# Mutations in a minibinder against an ArsR family regulator

The target was a DNA-binding transcriptional regulator of the ArsR family, from Bacteroidota.

Target sequence: MENSKHNLEESINLKFFLTLFEPVRFELVKHLADGKERSIKEIAENFPQDRSVISRHLEQLQTQGIVVKEKRSRHTFYTLDCELITQHVEKTAKSLRDLMNIHTTD

Starting binder sequence: SDEVEAELERLQKRYENNPVLGTLVRIALKMYRAAKAAGASDEEEEEAAIIVTIVLGSVALYDHLLSQ

Structure prediction before any mutation:
Amino acid sequence: MENSKHNLEESINLKFFLTLFEPVRFELVKHLADGKERSIKEIAENFPQDRSVISRHLEQLQTQGIVVKEKRSRHTFYTLDCELITQHVEKTAKSLRDLMNIHTTD
Amino acid sequence: SDEVEAELERLQKRYENNPVLGTLVRIALKMYRAAKAAGASDEEEEEAAIIVTIVLGSVALYDHLLSQ
């Protein structure tokens, strides 16, 4: 039995990318991509989903480190970690290049 | 006719000098073509779908960041 899915999971952090590229979460990421921190209220005002849905998506992004959560006073703020995303993409490119070389042999 | 392949070919040329994105696009295109070939396994098709998704998403994010 071919172990391609197992090898792919060893070379790529699939949970990270599946979390990042879910349609609603990806739109949230693009909204935060200017580097400005925003409160949940500010974010939700730009999205059709209600605040509880937005909050749940932001927590999933935060769990993967894609956004950084900071609580100040009674407000919670989110900022995108562009460097973390870049590092995941760079590591994936290296891992896939190495995987493809192993499969081509010689 | 094949919009995914055409987009990957366009991105390959656009990012040919980017060591990260260029590599990802080249790999995605190679895997996509192999998955279209007669006799491709289910595993090859699944791997291609995953890699194409990651690469297209990464490029879309990169383009968005450049527009900021």

All structures and effects on binding were predicted by computation, and none was measured experimentally.

## 1. Binder positions 23, 30 and 60

The first variant had glutamine in place of Thr23, asparagine in place of Lys30 and tyrosine in place of Ala60. Thr23 had hydrogen-bonded to target Arg97 and Ala60 had rested against target Phe26, while binder Lys30 had no stable partner. The variant greatly underperformed the starting design in silico. It could not be placed reliably on the target, perhaps because larger side chains crowded closely fitting sites.

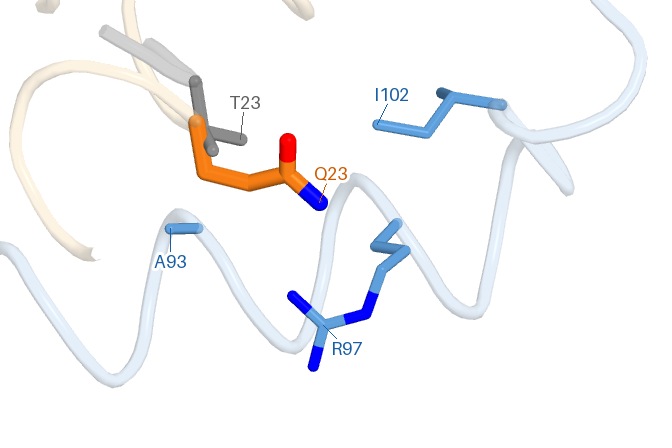
Glutamine (new side chain, orange) in place of Thr23 (old, gray), with target Ala93, Arg97 and Ile102 (blue). Each close-up shows one of several predicted models, with close polar atoms joined by dashes; the description keeps to bonds found in a majority of the models.

## 2. Binder positions 27, 50 and 53

This variant carried valine in place of Ile27, histidine in place of Ile50 and phenylalanine in place of Thr53. The isoleucines had contacted target Leu96 and Leu8, respectively, and the threonine had grazed target Phe21. The predicted effect was strongly positive, and this became the running best.

On the target, Val27 reached Leu96 and Met100, His50 met Leu14, and Phe53 lay against Leu18 and Phe21. Broader hydrophobic coverage may have outweighed the loosening of binder Ile51 from target Leu8 and of binder Ile54 from target Ile12, although no mutation could be credited individually.

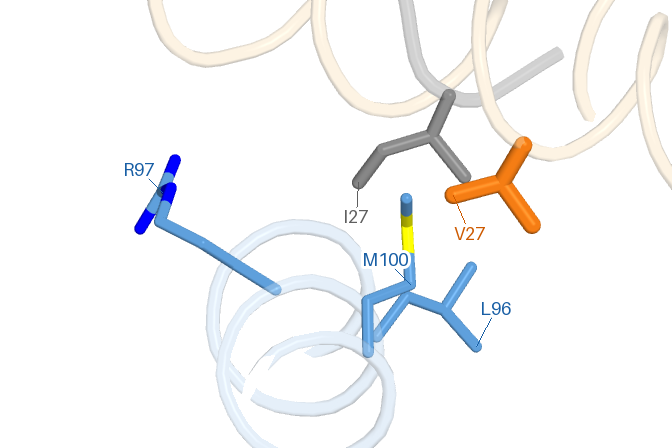
Valine in place of Ile27, with target Leu96, Arg97 and Met100.

## 3. Binder positions 47, 51 and 65

Lysine was tried in place of Glu47, leucine in place of Ile51 and phenylalanine in place of Leu65. Glu47 had packed against target Leu8, whereas Ile51 only brushed target Leu8 and Ile12, and Leu65 target Ala33 and Cys82. The combination was predicted to impair binding severely.

Lys47 formed a salt bridge with target Glu9, Leu51 skimmed target Leu96, and Phe65 leaned on target Lys30 and Ala33. Binder Ser58 lost target Val89, suggesting a shifted fit for which the new contacts did not compensate.

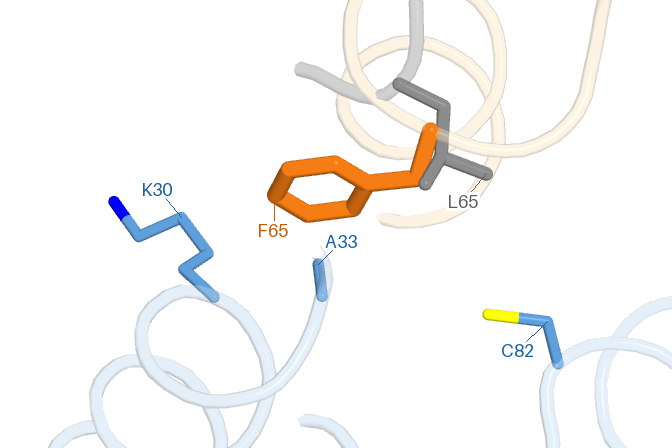
Phenylalanine in place of Leu65, with target Lys30, Ala33 and Cys82.

## 4. Binder position 27

The sole mutation was leucine in place of Val27, which had sat against target Leu96 and Met100. It was computed to be highly unfavorable. Leu27 retained only Leu96; the longer side chain may have been too bulky to let the second binder helix settle against the target.

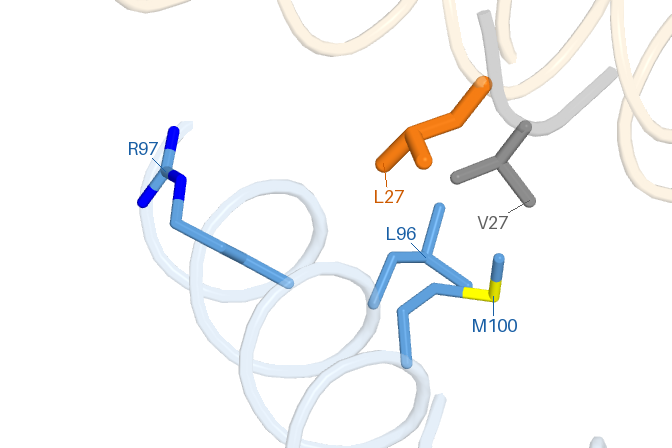
Leucine in place of Val27, with target Leu96, Arg97 and Met100.

## 5. Binder positions 54, 58 and 68

This variant combined leucine in place of Ile54, phenylalanine in place of Ser58 and tyrosine in place of Gln68. On the target, Ile54 had engaged Phe17 and Ser58 Val89, while the terminal Gln68 scarcely reached Dsp34's loop. Together they were predicted to be very harmful. No dependable complex emerged, and an aromatic ring in the space of a serine was one plausible obstacle.

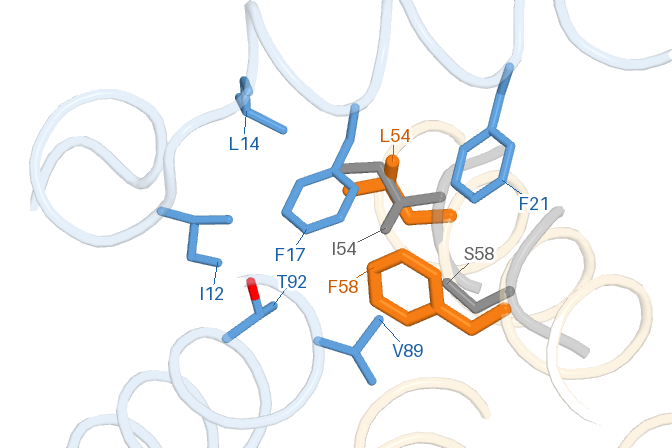
Leucine in place of Ile54 and phenylalanine in place of Ser58, with target residues including Phe17, Phe21 and Val89.

## 6. Binder positions 57, 64 and 68

The mutations were phenylalanine in place of Gly57, tryptophan in place of His64 and asparagine in place of Gln68. Gly57 had lightly touched target Phe21 and Phe26, and Gln68 target Asp34. His64 had lain along target Lys30, hydrogen-bonding to its backbone. The predicted effect was strongly negative, and the binder's position became uncertain. Glycine lets a helix approach its partner closely, so a ring there may have held the surfaces apart.

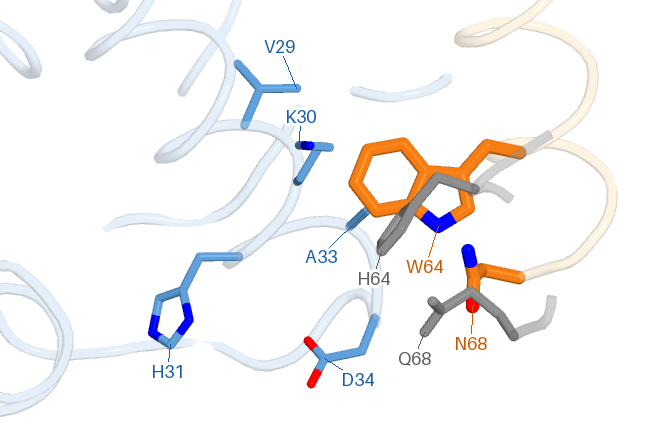
Tryptophan in place of His64 and asparagine in place of Gln68, with target residues including Lys30, Ala33 and Asp34.

## 7. Binder positions 23, 53 and 64

Here the binder had lysine in place of Thr23, threonine in place of Phe53 and phenylalanine in place of His64. Thr23 had contacted target Ala93 and Arg97, Phe53 target Leu18 and Phe21, and His64 target Lys30. This variant underperformed badly in silico and yielded no trustworthy arrangement. Lysine might have repelled target Arg97, threonine offered less nonpolar surface, and phenylalanine could not form the histidine's hydrogen bond.

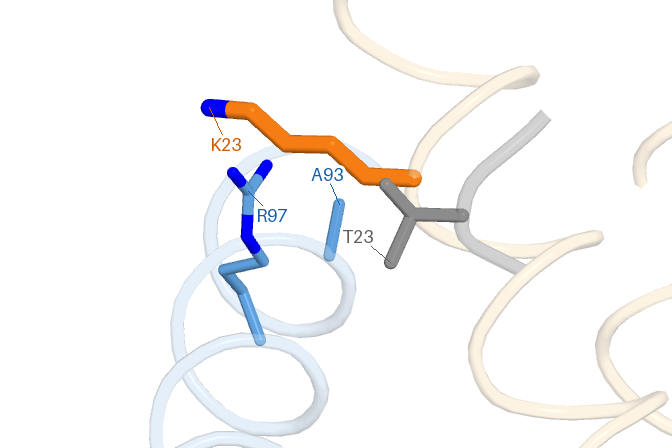
Lysine in place of Thr23, with target Ala93 and Arg97.

## 8. Binder position 53

Isoleucine was tested alone in place of Phe53, whose ring had spanned target Leu18 and Phe21. The mutation was predicted to impair binding greatly. Ile53 kept Phe21 but no longer reached Leu18. Hydrophobicity alone therefore seemed insufficient, and the site probably needed the reach and flat face of the ring.

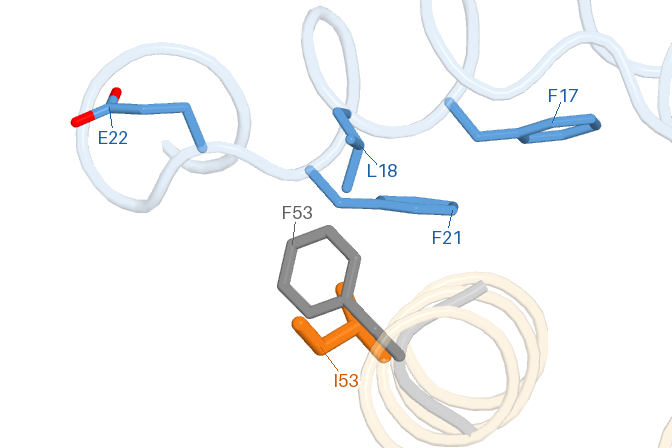
Isoleucine in place of Phe53, with target Phe17, Leu18, Phe21 and Glu22.

## 9. Binder positions 24, 27 and 47

This variant had phenylalanine in place of Leu24, leucine in place of Val27 and glutamine in place of Glu47. On the target, Leu24 had packed against Thr92 and Ala93, Val27 against Leu96 and Met100, and Glu47 against Leu8. The set was computed to be very unfavorable, with no well-defined complex. Leu27 had already fared poorly alone, and enlarging its helical neighbor at position 24 may have added crowding.

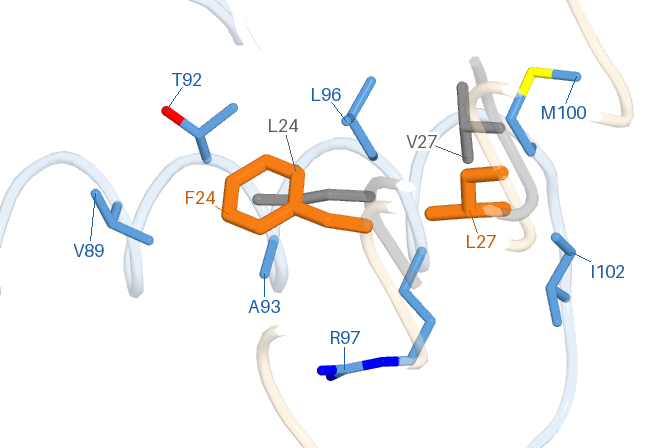
Phenylalanine in place of Leu24 and leucine in place of Val27, with target residues including Thr92, Ala93, Leu96 and Met100.

## 10. Binder position 20

Threonine was introduced in place of Val20, which had touched target Val89, Glu90 and Ala93. The mutation was predicted to be harmless but offered no clear gain, so it was not kept. Thr20 preserved the same contacts, probably because it shares valine's branched shape and the site could accommodate a hydroxyl group.

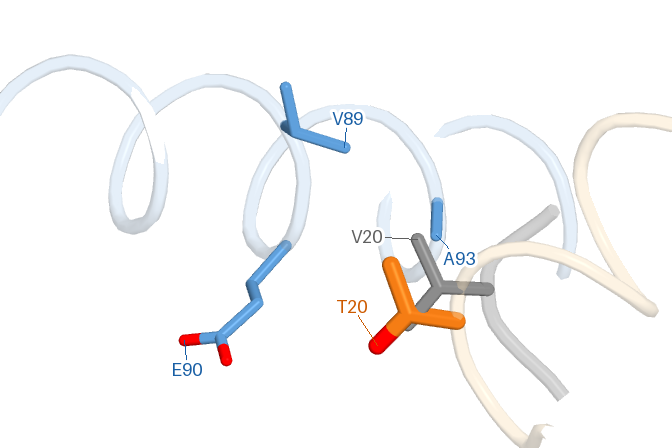
Threonine in place of Val20, with target Val89, Glu90 and Ala93.

## 11. Binder positions 23, 27 and 47

Lysine in place of Thr23 was joined by leucine in place of Val27 and arginine in place of Glu47. The old residues had contacted target Ala93 and Arg97, Leu96 and Met100, and Leu8, respectively. The predicted effect was sharply negative. The binder found no reliable placement, and because Leu27 alone had been costly, the role of the added positive charges remained unclear.

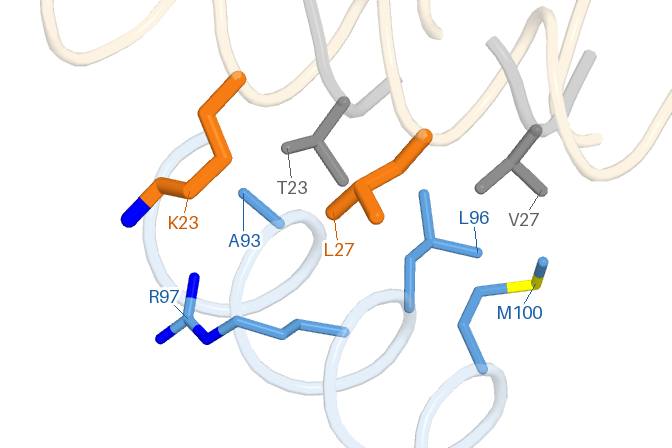
Leucine in place of Val27 and lysine in place of Thr23, with target Ala93, Leu96, Arg97 and Met100.

## 12. Binder position 65

Methionine was put in place of Leu65, which lay near the end of the third helix and only grazed target Ala33 and Cys82. The mutation was predicted to be helpful and was adopted into the running best. Met65 packed against Cys82, its flexible, unbranched chain probably reaching a surface that leucine could not fit closely.

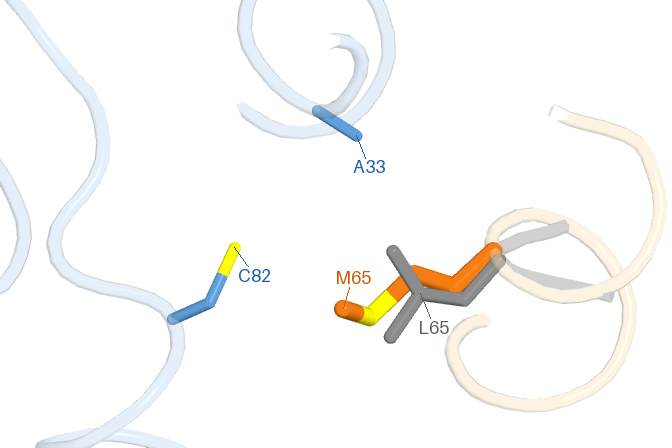
Methionine in place of Leu65, with target Ala33 and Cys82.

## 13. Binder position 58

This variant had glutamate in place of Ser58, a small residue resting on target Val89. It underperformed the running best by a wide margin in silico.

Glu58 contacted target Phe17, Phe21, Val89 and Thr92 and hydrogen-bonded to Thr92, while binder Val20 lost target Glu90. Burying a charge among largely nonpolar residues probably cost more than the extra contacts returned.

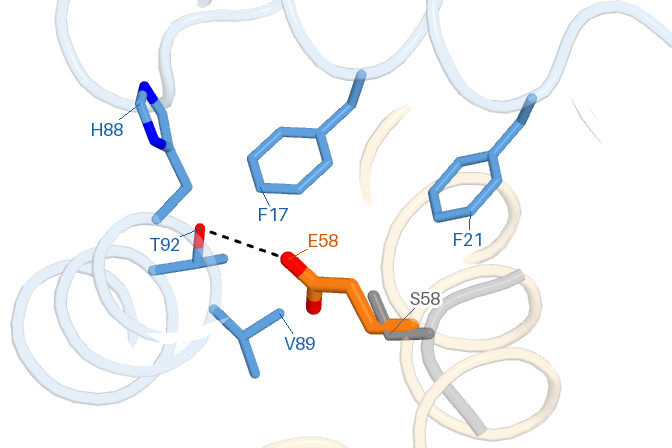
Glutamate in place of Ser58, with target Phe17, Phe21, His88, Val89 and Thr92.

## 14. Binder positions 27, 47 and 55

Alanine was used in place of each of Val27, Glu47 and Val55. Val27 had met target Leu96 and Met100, Glu47 had lain against target Lys5 and Leu8, and Val55 had no persistent target contact. The combination was predicted to improve binding and became the running best.

Ala27 kept only Leu96, Ala47 just brushed Leu8, and Ala55 remained out of contact, so the contacts did not explain the gain. Alanine's preference for helices or relief of crowding may have contributed. The result also suggested that losing Met100 was not what had penalized Leu27.

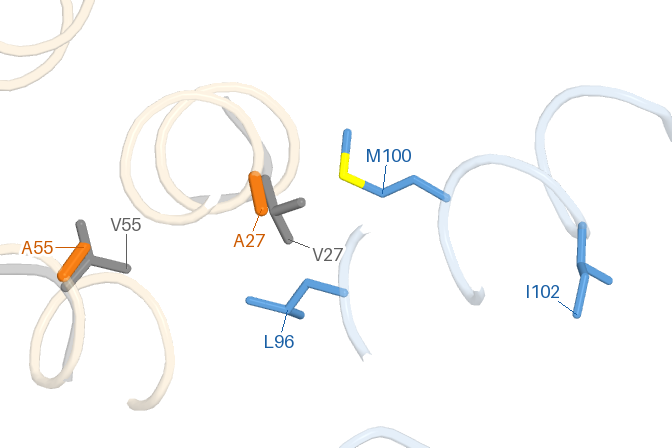
Alanine in place of Val27 and Val55, with target Leu96, Met100 and Ile102.

## 15. Binder position 31

Leucine was tried in place of Met31, which had made glancing contact with target Leu8. The predicted effect was essentially neutral, and methionine was retained. Leu31 had no steady partner on the target, suggesting that the original contact mattered little.

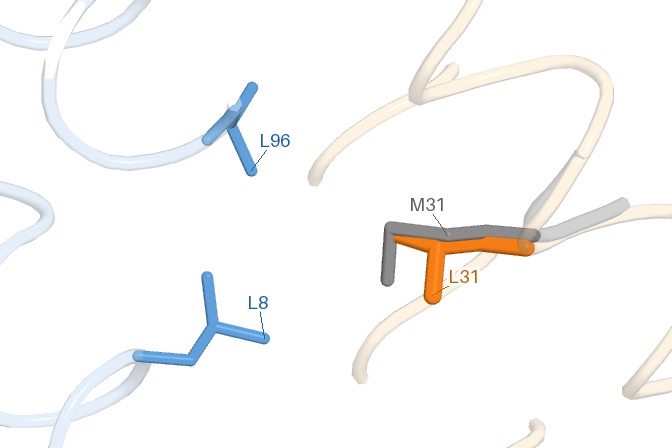
Leucine in place of Met31, with target Leu8 and Leu96.

## 16. Binder positions 23, 57 and 64

The variant carried tyrosine in place of Thr23, phenylalanine in place of Gly57 and serine in place of His64. Thr23 and His64 had hydrogen-bonded to target Arg97 and the target Lys30 backbone, respectively, and Gly57 had skimmed target Phe21 and Phe26. These mutations were computed to be strongly unfavorable, leaving the complex unresolved. The rings may have been too large, and serine too short to stand in for histidine.

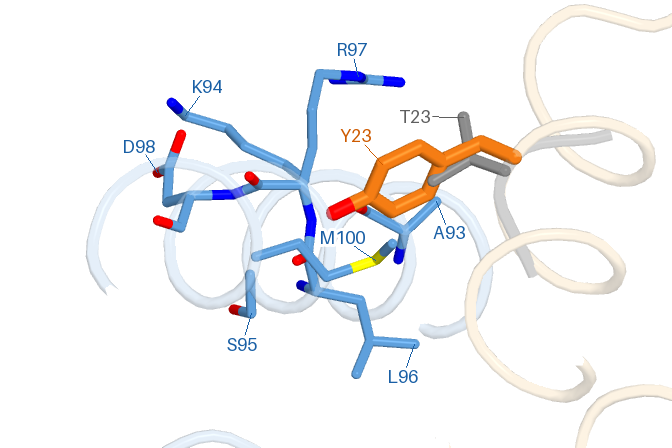
Tyrosine in place of Thr23, overlaid on the earlier design's pose, with target residues including Ala93, Leu96 and Arg97.

## 17. Binder positions 4, 57 and 61

Alanine in place of Val4 accompanied valine in place of Gly57 and methionine in place of Leu61. Val4, in the first helix, had no lasting target contact; Gly57 had lain just within reach of target Phe21 and Phe26, and Leu61 had packed against Phe26. The variant was predicted to be highly harmful to binding. No convincing complex formed, again consistent with limited room at position 57, though that mutation was not isolated.

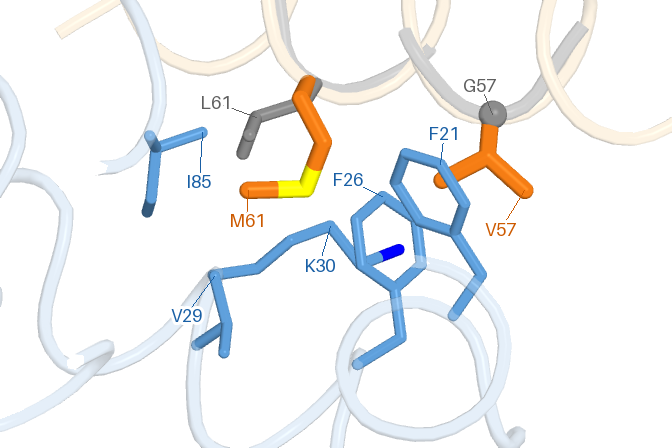
Methionine in place of Leu61 and valine in place of Gly57, overlaid on the earlier design's pose, with target residues including Phe21, Phe26 and Ile85.

## 18. Binder positions 53, 61 and 64

This variant had glutamate in place of Phe53, proline in place of Leu61 and arginine in place of His64. On the target, Phe53 had covered Leu18 and Phe21, Leu61 had met Phe26, and His64 had hydrogen-bonded to the Lys30 backbone. In silico it greatly underperformed, and its orientation could not be established. Likely liabilities were a charge on a hydrophobic patch, a proline within a helix and an arginine beside the target's lysine.

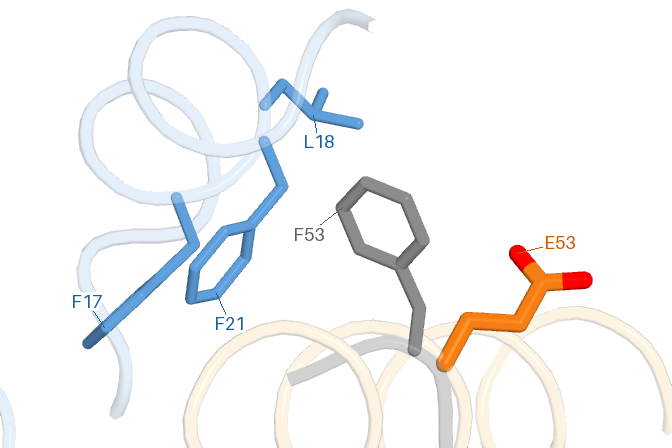
Glutamate in place of Phe53, overlaid on the earlier design's pose, with target Phe17, Leu18 and Phe21.

## The final design and the target's preferences

The best design overall was variant 14, which differed from the start by Ala27, Ala47, His50, Phe53, Ala55 and Met65. It far outperformed the starting design in silico, and its interface was predicted with confidence.

Final binder sequence: SDEVEAELERLQKRYENNPVLGTLVRAALKMYRAAKAAGASDEEEEAAAHIVFIALGSVALYDHMLSQ

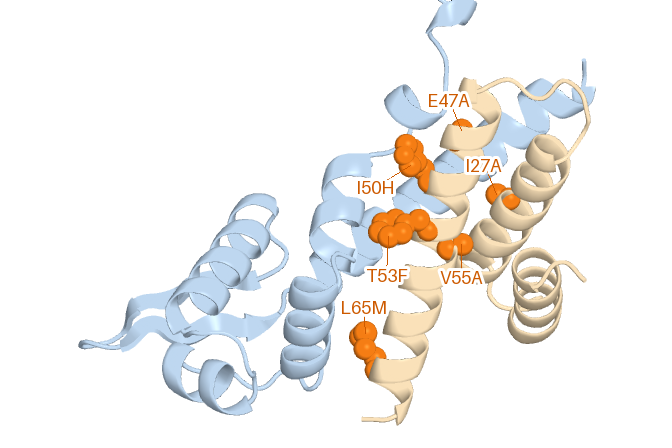
The final complex, with the target in pale blue, the binder in pale orange and side chains that differ from the start as orange spheres.

The predictions favored a largely hydrophobic interface on two binder helices. On the second helix, valine or threonine suited position 20, against target Val89 and Glu90. Leu24 covered target Thr92 and Ala93, a small residue was preferred at 27 beside target Leu96, and binder Lys30 rested on target Met100. Thr23 and the backbone of binder Pro19 hydrogen-bonded to target Arg97.

On the third helix, the clearest predicted preferences were phenylalanine at 53, across target Leu18 and Phe21, and methionine at 65, against target Cys82. His50 met target Leu14, Ile51 target Leu8 and Leu96, and Ile54 target Phe17. Ala60 and Leu61 packed against target Phe26, and His64 hydrogen-bonded to the target Lys30 backbone.

The predictions argued against leucine at 27, isoleucine at 53 and glutamate at 58, each tested alone. They also favored keeping Thr23, Gly57 and His64, although these were changed only in combinations. Overall, they favored nonpolar side chains matched to the available space over added bulk or buried charge.